Mutating a nanobody against 50S ribosomal protein L18e

The target is archaeal 50S ribosomal protein L18e: MYGTSNVNLRILIASLKKKSNFWKKVSELLSVPARKRITVNLGKLNDYKDGDIVVIPGKLVAGGQLDKKLTISCWRFSEAVLTKIKNSGSKVVSLHDLAMKDSNGNTLRLVA

The starting nanobody, numbered sequentially along its chain: EVQLVESGGGLVQAGGSLRLSCVASGIDASLDLMAWYRQPPGNERDWVATIVFDNTQYADSVKGRFTVSRDNAKNTLYLQMNSLEPEDTATYYCWDKDNGIWGQGTLVTVSS

In silico complex, binder last:
């Protein structure tokens, strides 16, 4: 069963499939080939509110600036975006850790 | 089912301090994904602070004056509020992001 060649991504996808509909959707969006996986510019995250936890089923890149205080979870960050996130006062958490604690995803924001 | 009860509100003079408590009860209560919000009179709820695992974030209006913490042994989330100003007057709510549950709120009034 191949949606990707990355072993760590396959393990993550398999673990998310066993969870709520929110996490099943995240796993589906991650299962596509890498060239079809979403890429989100940092500036897009200003559409959310301070205090939101946002989940990106793909890559976050450094386009734009972030003026919001968010908790951000995604599969991959560019190095440039990590610097911008640190400077903005937003925080990052892993998809795995977040899914382990919030199995329902009811208050999480899916960015797609 | 999880229940949240805030306490510690009251009348305080500008420059003073208060510590709010939010006690979580119920089966599977957890303090890993929590937030504080406040609702000033006649206004909507505003985000104050978030604690997600070991990460804390604060609204710019309270940063440096307010500190969120928790005591997992007592299932209690705290908000230490220092250098209070009249604009901090609001009903303060804790929010359990995992379960989607709000507390009943505790009123803080800051007089000049």
């Amino acid at each position: 069963m191949y949606g990707t060649s990355n072993v760590n991504l396959r393990i993550l996808i398999a673990s998310l499939k066993k969870k709520s509909n929110f996490w099943k959707k995240v796993s589906e969006l991650l299962s596509v080939p890498a060239r079809k996986r979403i890429t989100v510019n940092l500036g897009k995250l200003n559409d959310y509110k301070d205090g939101d936890i946002v989940v990106i089923p793909g890559k976050l890149v450094a386009g734009g600036q972030l003026d919001k205080k968010l908790t951000i979870s995604c599969w991959r960050f560019s190095e440039a975006v990590l610097t911008k996130i640190k400077n903005s006062g937003s925080k990052v958490v892993s998809l795995h850790d977040l899914a382990m604690k919030d199995s329902n995803g009811n208050t999480l924001r899916l960015v797609a | 089912e999880v229940q949240l009860v805030e306490s510690g509100g009251g009348l305080v003079q500008a420059g003073g301090s208060l510590r709010l408590s939010c006690v979580a009860s119920g089966i599977d209560a957890s303090l890993d994904l929590m937030a504080w919000y406040r609702q000033p009179p006649g206004n909507e709820r505003d985000w104050v602070a978030t604690i997600v695992f070991d990460n804390t974030q604060y609204a710019d209006s309270v940063k440096g004056r307010f500190t969120v913490s928790r005591d997992n042994a007592k299932n209690t989330l705290y908000l230490q509020m220092n250098s209070l100003e009249p604009e901090d007057t609001a009903t303060y709510y804790c929010w359990d992001k995992d379960n989607g549950i709000w507390g009943q709120g505790t009123l803080v009034t800051v007089s000049s």

Every structure and binding effect described here is predicted by computation rather than measured.

Step 1. With the binder mutations Leu33Met, Asp98Leu and Gly100Lys, predicted binding is stronger than for the starting design. In CDR3, Asp98 sat near the like charge of target Asp102, whereas leucine packs against Asp102 and Thr107, plausibly relieving repulsion. Lys100 reaches further than glycine and hydrogen-bonds to the backbone of target Asn106. In CDR1, Met33 keeps target Lys101 but trades target Leu98 for Thr107, which binder Trp95 and Lys97 release. No mutation can be credited separately. This design becomes the incumbent, the best so far.

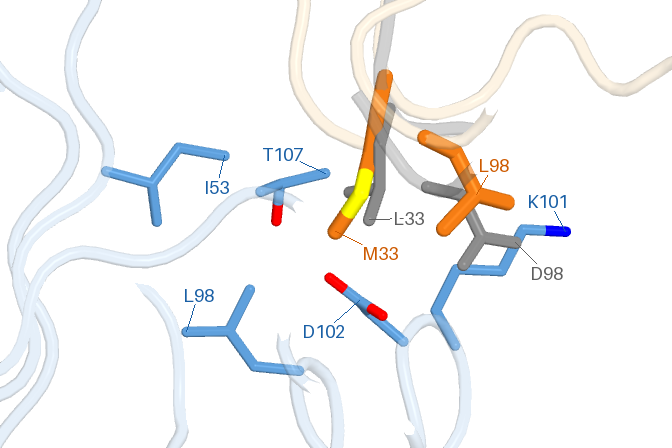
Asp98Leu and Leu33Met near target Lys101, Asp102 and Thr107, with old side chains gray, new ones orange and target residues blue. Throughout, dashed lines are the polar contacts of just the one model drawn; the text goes by what most predictions agree on, which may be fewer bonds.

Step 2. Thr50Ser and Val52Asn, both in CDR2, are predicted to weaken binding greatly. Thr50 only grazes target Gly51, while Val52 rests on target Ile53 and Thr71. The variant has no reliable pose to inspect. A polar amide may suit that isoleucine poorly, but either mutation could be responsible.

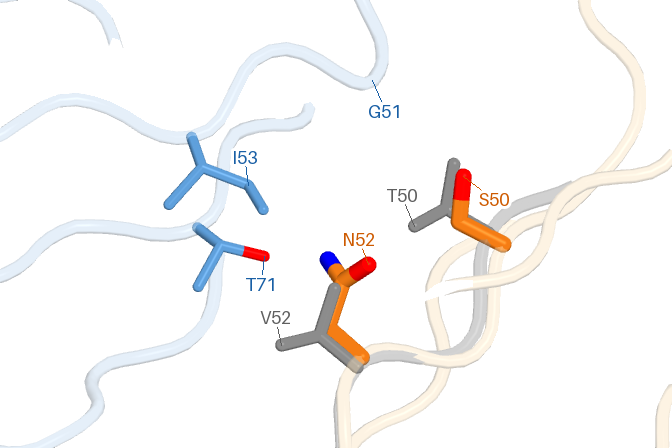
Val52Asn and Thr50Ser laid onto the incumbent's pose, near target Gly51, Ile53 and Thr71.

Step 3. Thr50Arg with Gln57Arg is far inferior by the score. In the incumbent, Gln57 of CDR2 hydrogen-bonds to target Thr71 and the Leu70 backbone, and lies against Lys69 and Lys91. Arginine would bring positive charge near those lysines, though without a trustworthy pose, repulsion is only a guess.

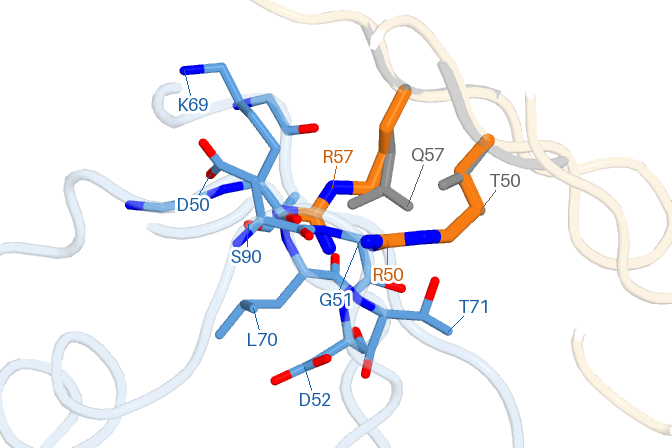
Gln57Arg and Thr50Arg laid onto the incumbent's pose, near target Asp50, Gly51, Lys69 and Thr71.

Step 4. Thr50Tyr alone makes predicted binding much weaker. No dependable pose emerges, and threonine's faint contact with target Gly51 does not explain the loss. The position may lack room for a ring, or help support the binder's own structure.

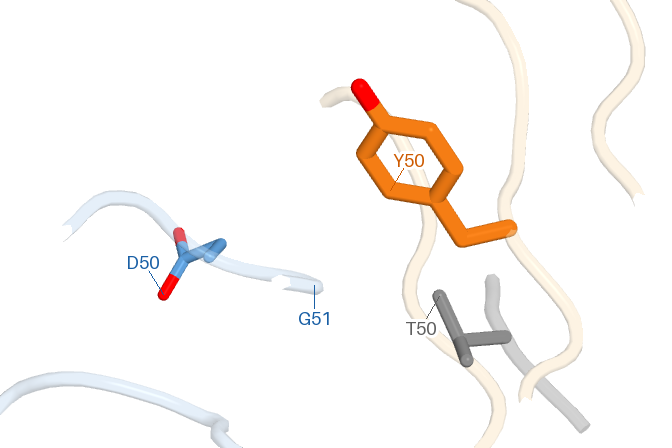
Thr50Tyr near target Asp50 and Gly51.

Step 5. Met33Val, Asn55Tyr and Lys100Thr together are predicted to weaken binding sharply. The shorter valine and threonine might fall short of target Lys101, Thr107 and Asn106, while tyrosine adds bulk where Asn55 of CDR2 meets target Lys91. The pose is too uncertain to test these ideas.

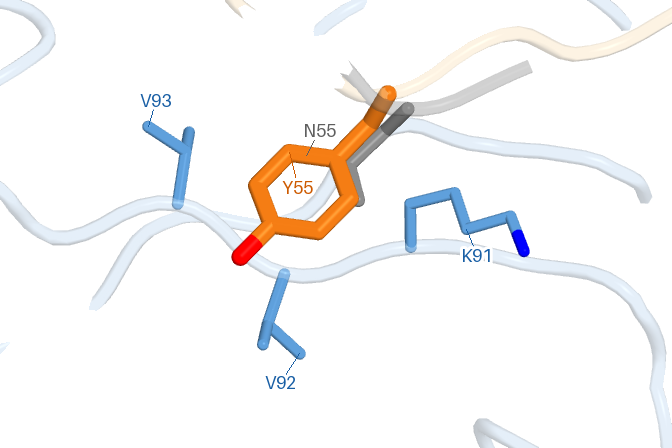
Asn55Tyr near target Lys91, Val92 and Val93.

Step 6. For Ser30Lys, Thr50Ile and Leu98Phe, predicted binding is far weaker. Ser30 in CDR1 hydrogen-bonds to target Lys101, so a lysine there could replace attraction with repulsion. The other mutations enlarge side chains beside target Gly51 and Asp102. No credible pose results, and the cause remains open.

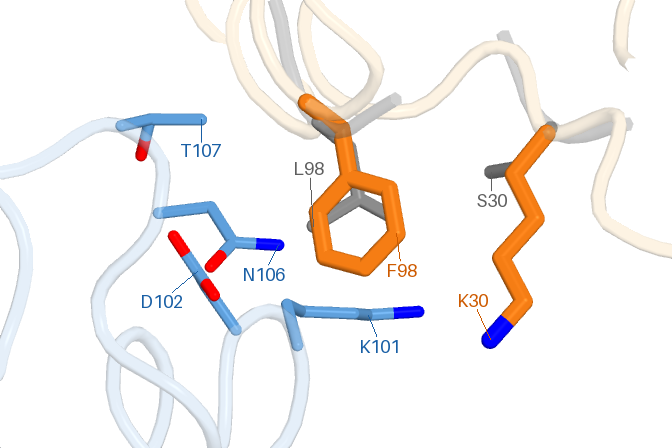
Leu98Phe and Ser30Lys near target Lys101, Asp102, Asn106 and Thr107.

Step 7. On its own, Leu98Gly is greatly inferior by the score. It deletes the side chain that leans on target Asp102 and Thr107, and the model no longer places the binder reliably. Lost packing and a more flexible CDR3 are both reasonable explanations.

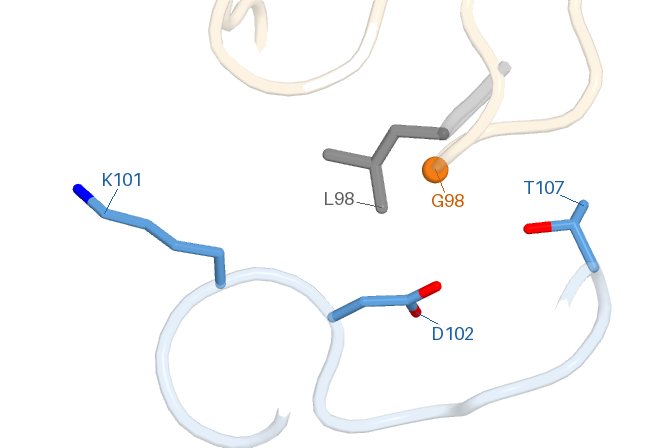
Leu98Gly near target Lys101, Asp102 and Thr107.

Step 8. Predicted binding is much weaker with Asp32Gly and Leu98Met. Glycine cannot form the salt bridge that Asp32 of CDR1 makes with target Lys101. Methionine is the milder change, staying hydrophobic beside target Asp102. The missing bridge is a natural suspect, but the pose is unresolved and the mutations are not separated.

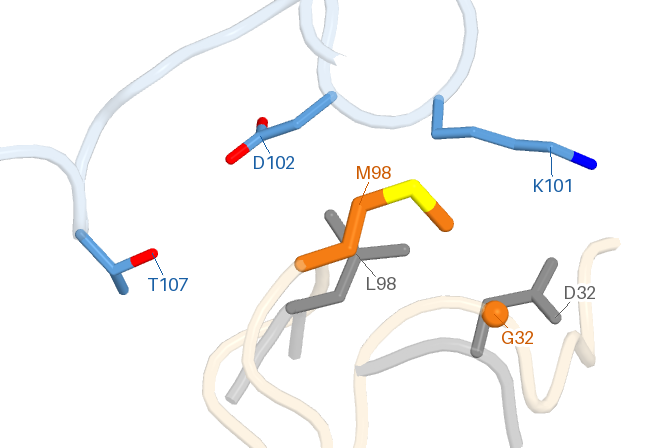
Leu98Met and Asp32Gly near target Lys101, Asp102 and Thr107.

Step 9. Thr50Pro is predicted to weaken binding severely. Proline removes a hydroxyl and the backbone NH, and again no convincing pose appears. Since tyrosine also fares badly, threonine may have a shaping role that its slight touch on target Gly51 does not reveal.

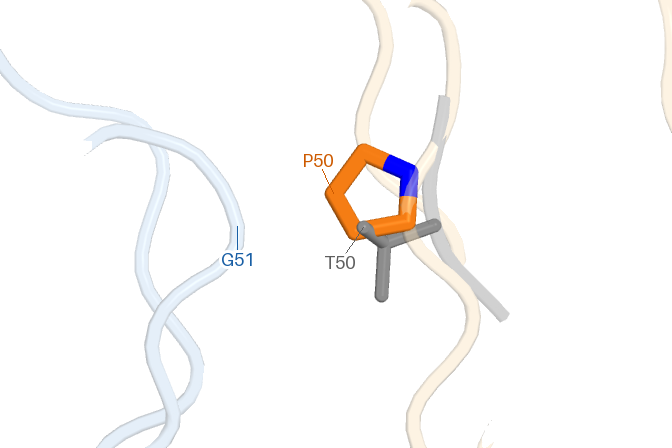
Thr50Pro laid onto the incumbent's pose, beside target Gly51.

Step 10. The CDR2 mutations Thr50Ser, Asn55Ile and Tyr58Trp are far inferior by the score. Local contacts hardly change: Ser50 skims target Gly51, Ile55 meets target Lys91, and Trp58 brushes target Lys69. Elsewhere, binder Ser30 and Met33 lose target Lys101, and Val52 loses target Thr71, although Lys97 gains target Thr107. This suggests a shifted fit that cannot be traced to one mutation.

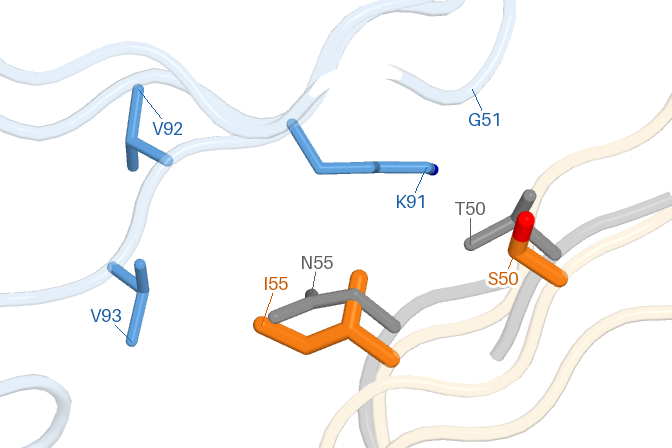
Asn55Ile and Thr50Ser near target Gly51, Lys91, Val92 and Val93.

Step 11. Asn55Ala and Thr56Val in CDR2 are predicted to strengthen binding. The smaller Ala55 still packs against target Lys91. Where Thr56 barely reached that lysine, Val56 hydrogen-bonds to it through its own backbone, while binder Gln57 loses its bond to the target Leu70 backbone. Valine's side chain cannot hydrogen-bond, so the pair may help by adjusting how the loop sits. This design is the new incumbent.

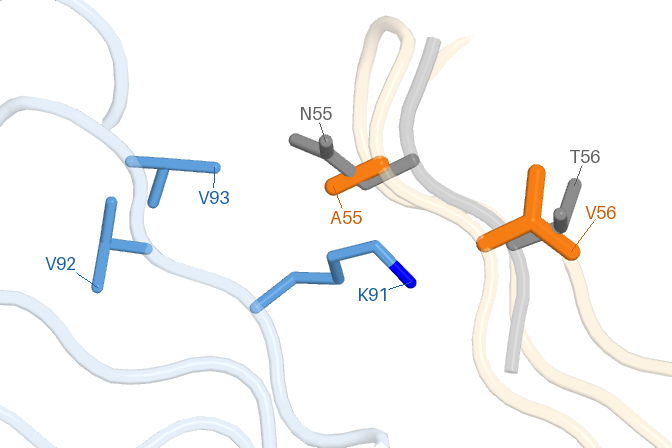
Asn55Ala and Thr56Val near target Lys91, Val92 and Val93.

Step 12. Gln57Thr is superior by the score. Glutamine touched target Lys69, Leu70 and Lys91 and hydrogen-bonded to Thr71, whereas threonine packs on just Ser90 and Lys91. The backbone bond from binder Val56 also disappears. These contacts do not explain the gain, though a compact, branched side chain may fit with less strain. Thr57 is carried into the incumbent.

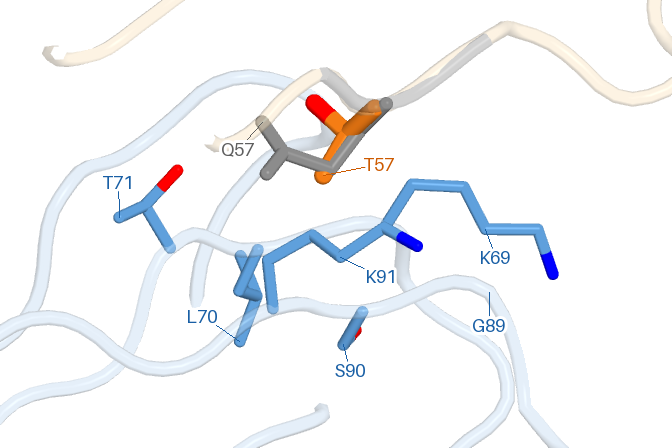
Gln57Thr near target Lys69, Thr71, Ser90 and Lys91.

Step 13. With Val52Tyr, Ala55Val and Leu98Ala, predicted binding is weaker. Tyr52 keeps target Ile53, leaves Thr71, reaches target Leu98 and hydrogen-bonds to Asp102. Val55 stays on target Lys91, but Ala98 gives up target Asp102, which binder Phe53 now touches. Binder Asp32 and Met33 lose target Lys101, whose salt bridge passes to binder Asp54. The new contacts apparently do not repay the old.

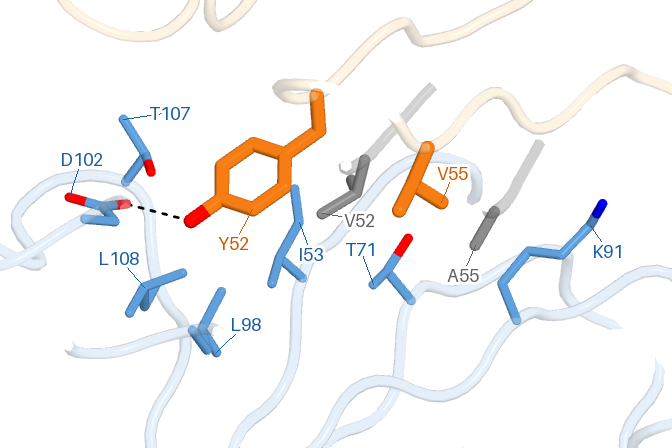
Val52Tyr and Ala55Val near target Ile53, Lys91, Leu98 and Asp102.

Step 14. Phe53Tyr and Leu98Thr are predicted to weaken binding substantially. Phe53 of CDR2 covers target Val93, Asp97, Leu98 and Lys101. Tyrosine hydrogen-bonds to the target Asp97 backbone but leaves the hydrophobic Val93 and Leu98. Binder Thr98 loses target Asp102, Met33 loses its contacts, and Thr50 replaces Lys97 in bonding to the target Gly51 backbone. Lost nonpolar packing may outweigh the new bonds.

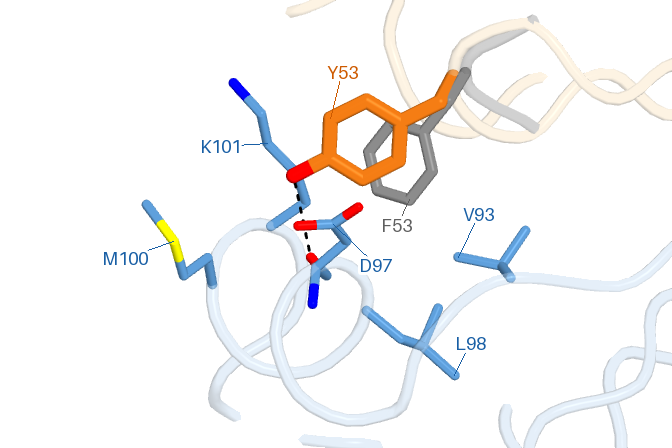
Phe53Tyr near target Val93, Asp97, Leu98 and Lys101.

Step 15. Lys100Phe leaves predicted binding weaker. The ring packs on target Asn106 and Thr107 but cannot donate lysine's hydrogen bond to the Asn106 backbone, and binder Met33 loses target Thr107. This loop of the target seems to prefer a long, polar partner.

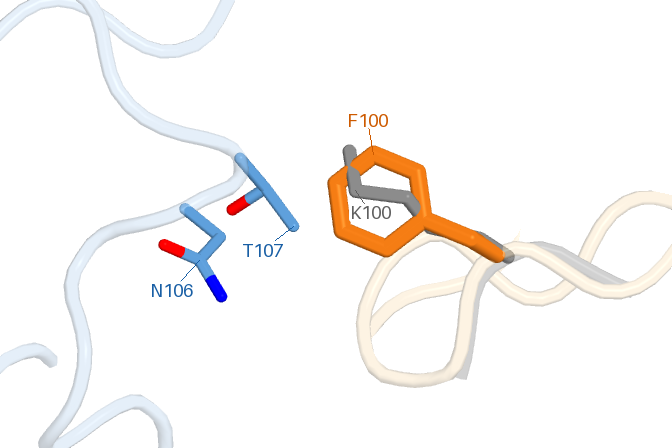
Lys100Phe near target Asn106 and Thr107.

Step 16. Predicted binding is far weaker for Phe53Met, Ala55Gly and Thr57Ala. Met53 no longer reaches target Leu98, Gly55 and Ala57 only graze target Lys91, and Ala57 loses target Ser90. The bond to the target Gly51 backbone again moves from binder Lys97 to Thr50. Together, the mutations probably leave CDR2 too thinly packed.

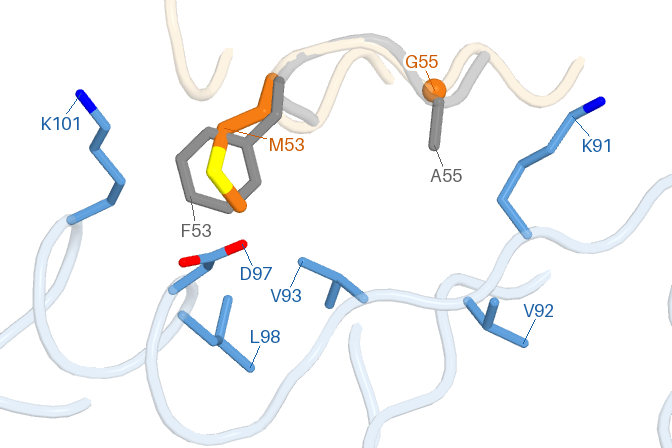
Phe53Met and Ala55Gly near target Lys91, Val93, Asp97 and Leu98.

The best design overall comes from step 12 and carries Leu33Met, Asn55Ala, Thr56Val, Gln57Thr, Asp98Leu and Gly100Lys. Its predicted binding is far stronger than the start's, and its interface is modelled with confidence.

Its sequence is: EVQLVESGGGLVQAGGSLRLSCVASGIDASLDMMAWYRQPPGNERDWVATIVFDAVTYADSVKGRFTVSRDNAKNTLYLQMNSLEPEDTATYYCWDKLNKIWGQGTLVTVSS

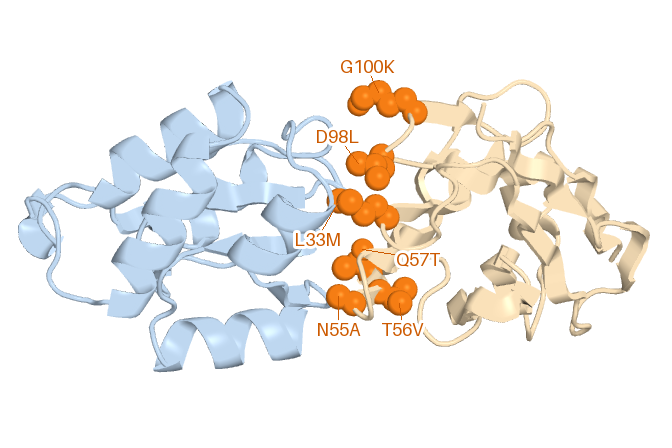
The final complex, with the target pale blue, the binder pale orange and side chains that differ from the start as orange spheres.

The predictions favor hydrophobic cover for the target's strand and helix, with binder Phe53 on target Val93 and Leu98, and Val52 on target Ile53. Along target Ser90 and Lys91 they favor compact side chains, Ala55 and Thr57, with Val56 between them. The target's lysines take acidic partners: binder Asp32 for Lys101, which Met33 also contacts, and framework Asp60 for Lys69, beside the packing of binder Trp47. In CDR3, the favored residues are a leucine at 98 against target Asp102, and lysines at 97 and 100 bonding to the backbones of target Gly51 and Asn106.

The predictions argue against replacing binder Thr50, stripping the side chain from binder position 98, or putting phenylalanine at 100. On evidence from combined mutations only, they also disfavor like charges near target Asp102 or Lys101, and giving up hydrophobic packing to gain a hydrogen bond.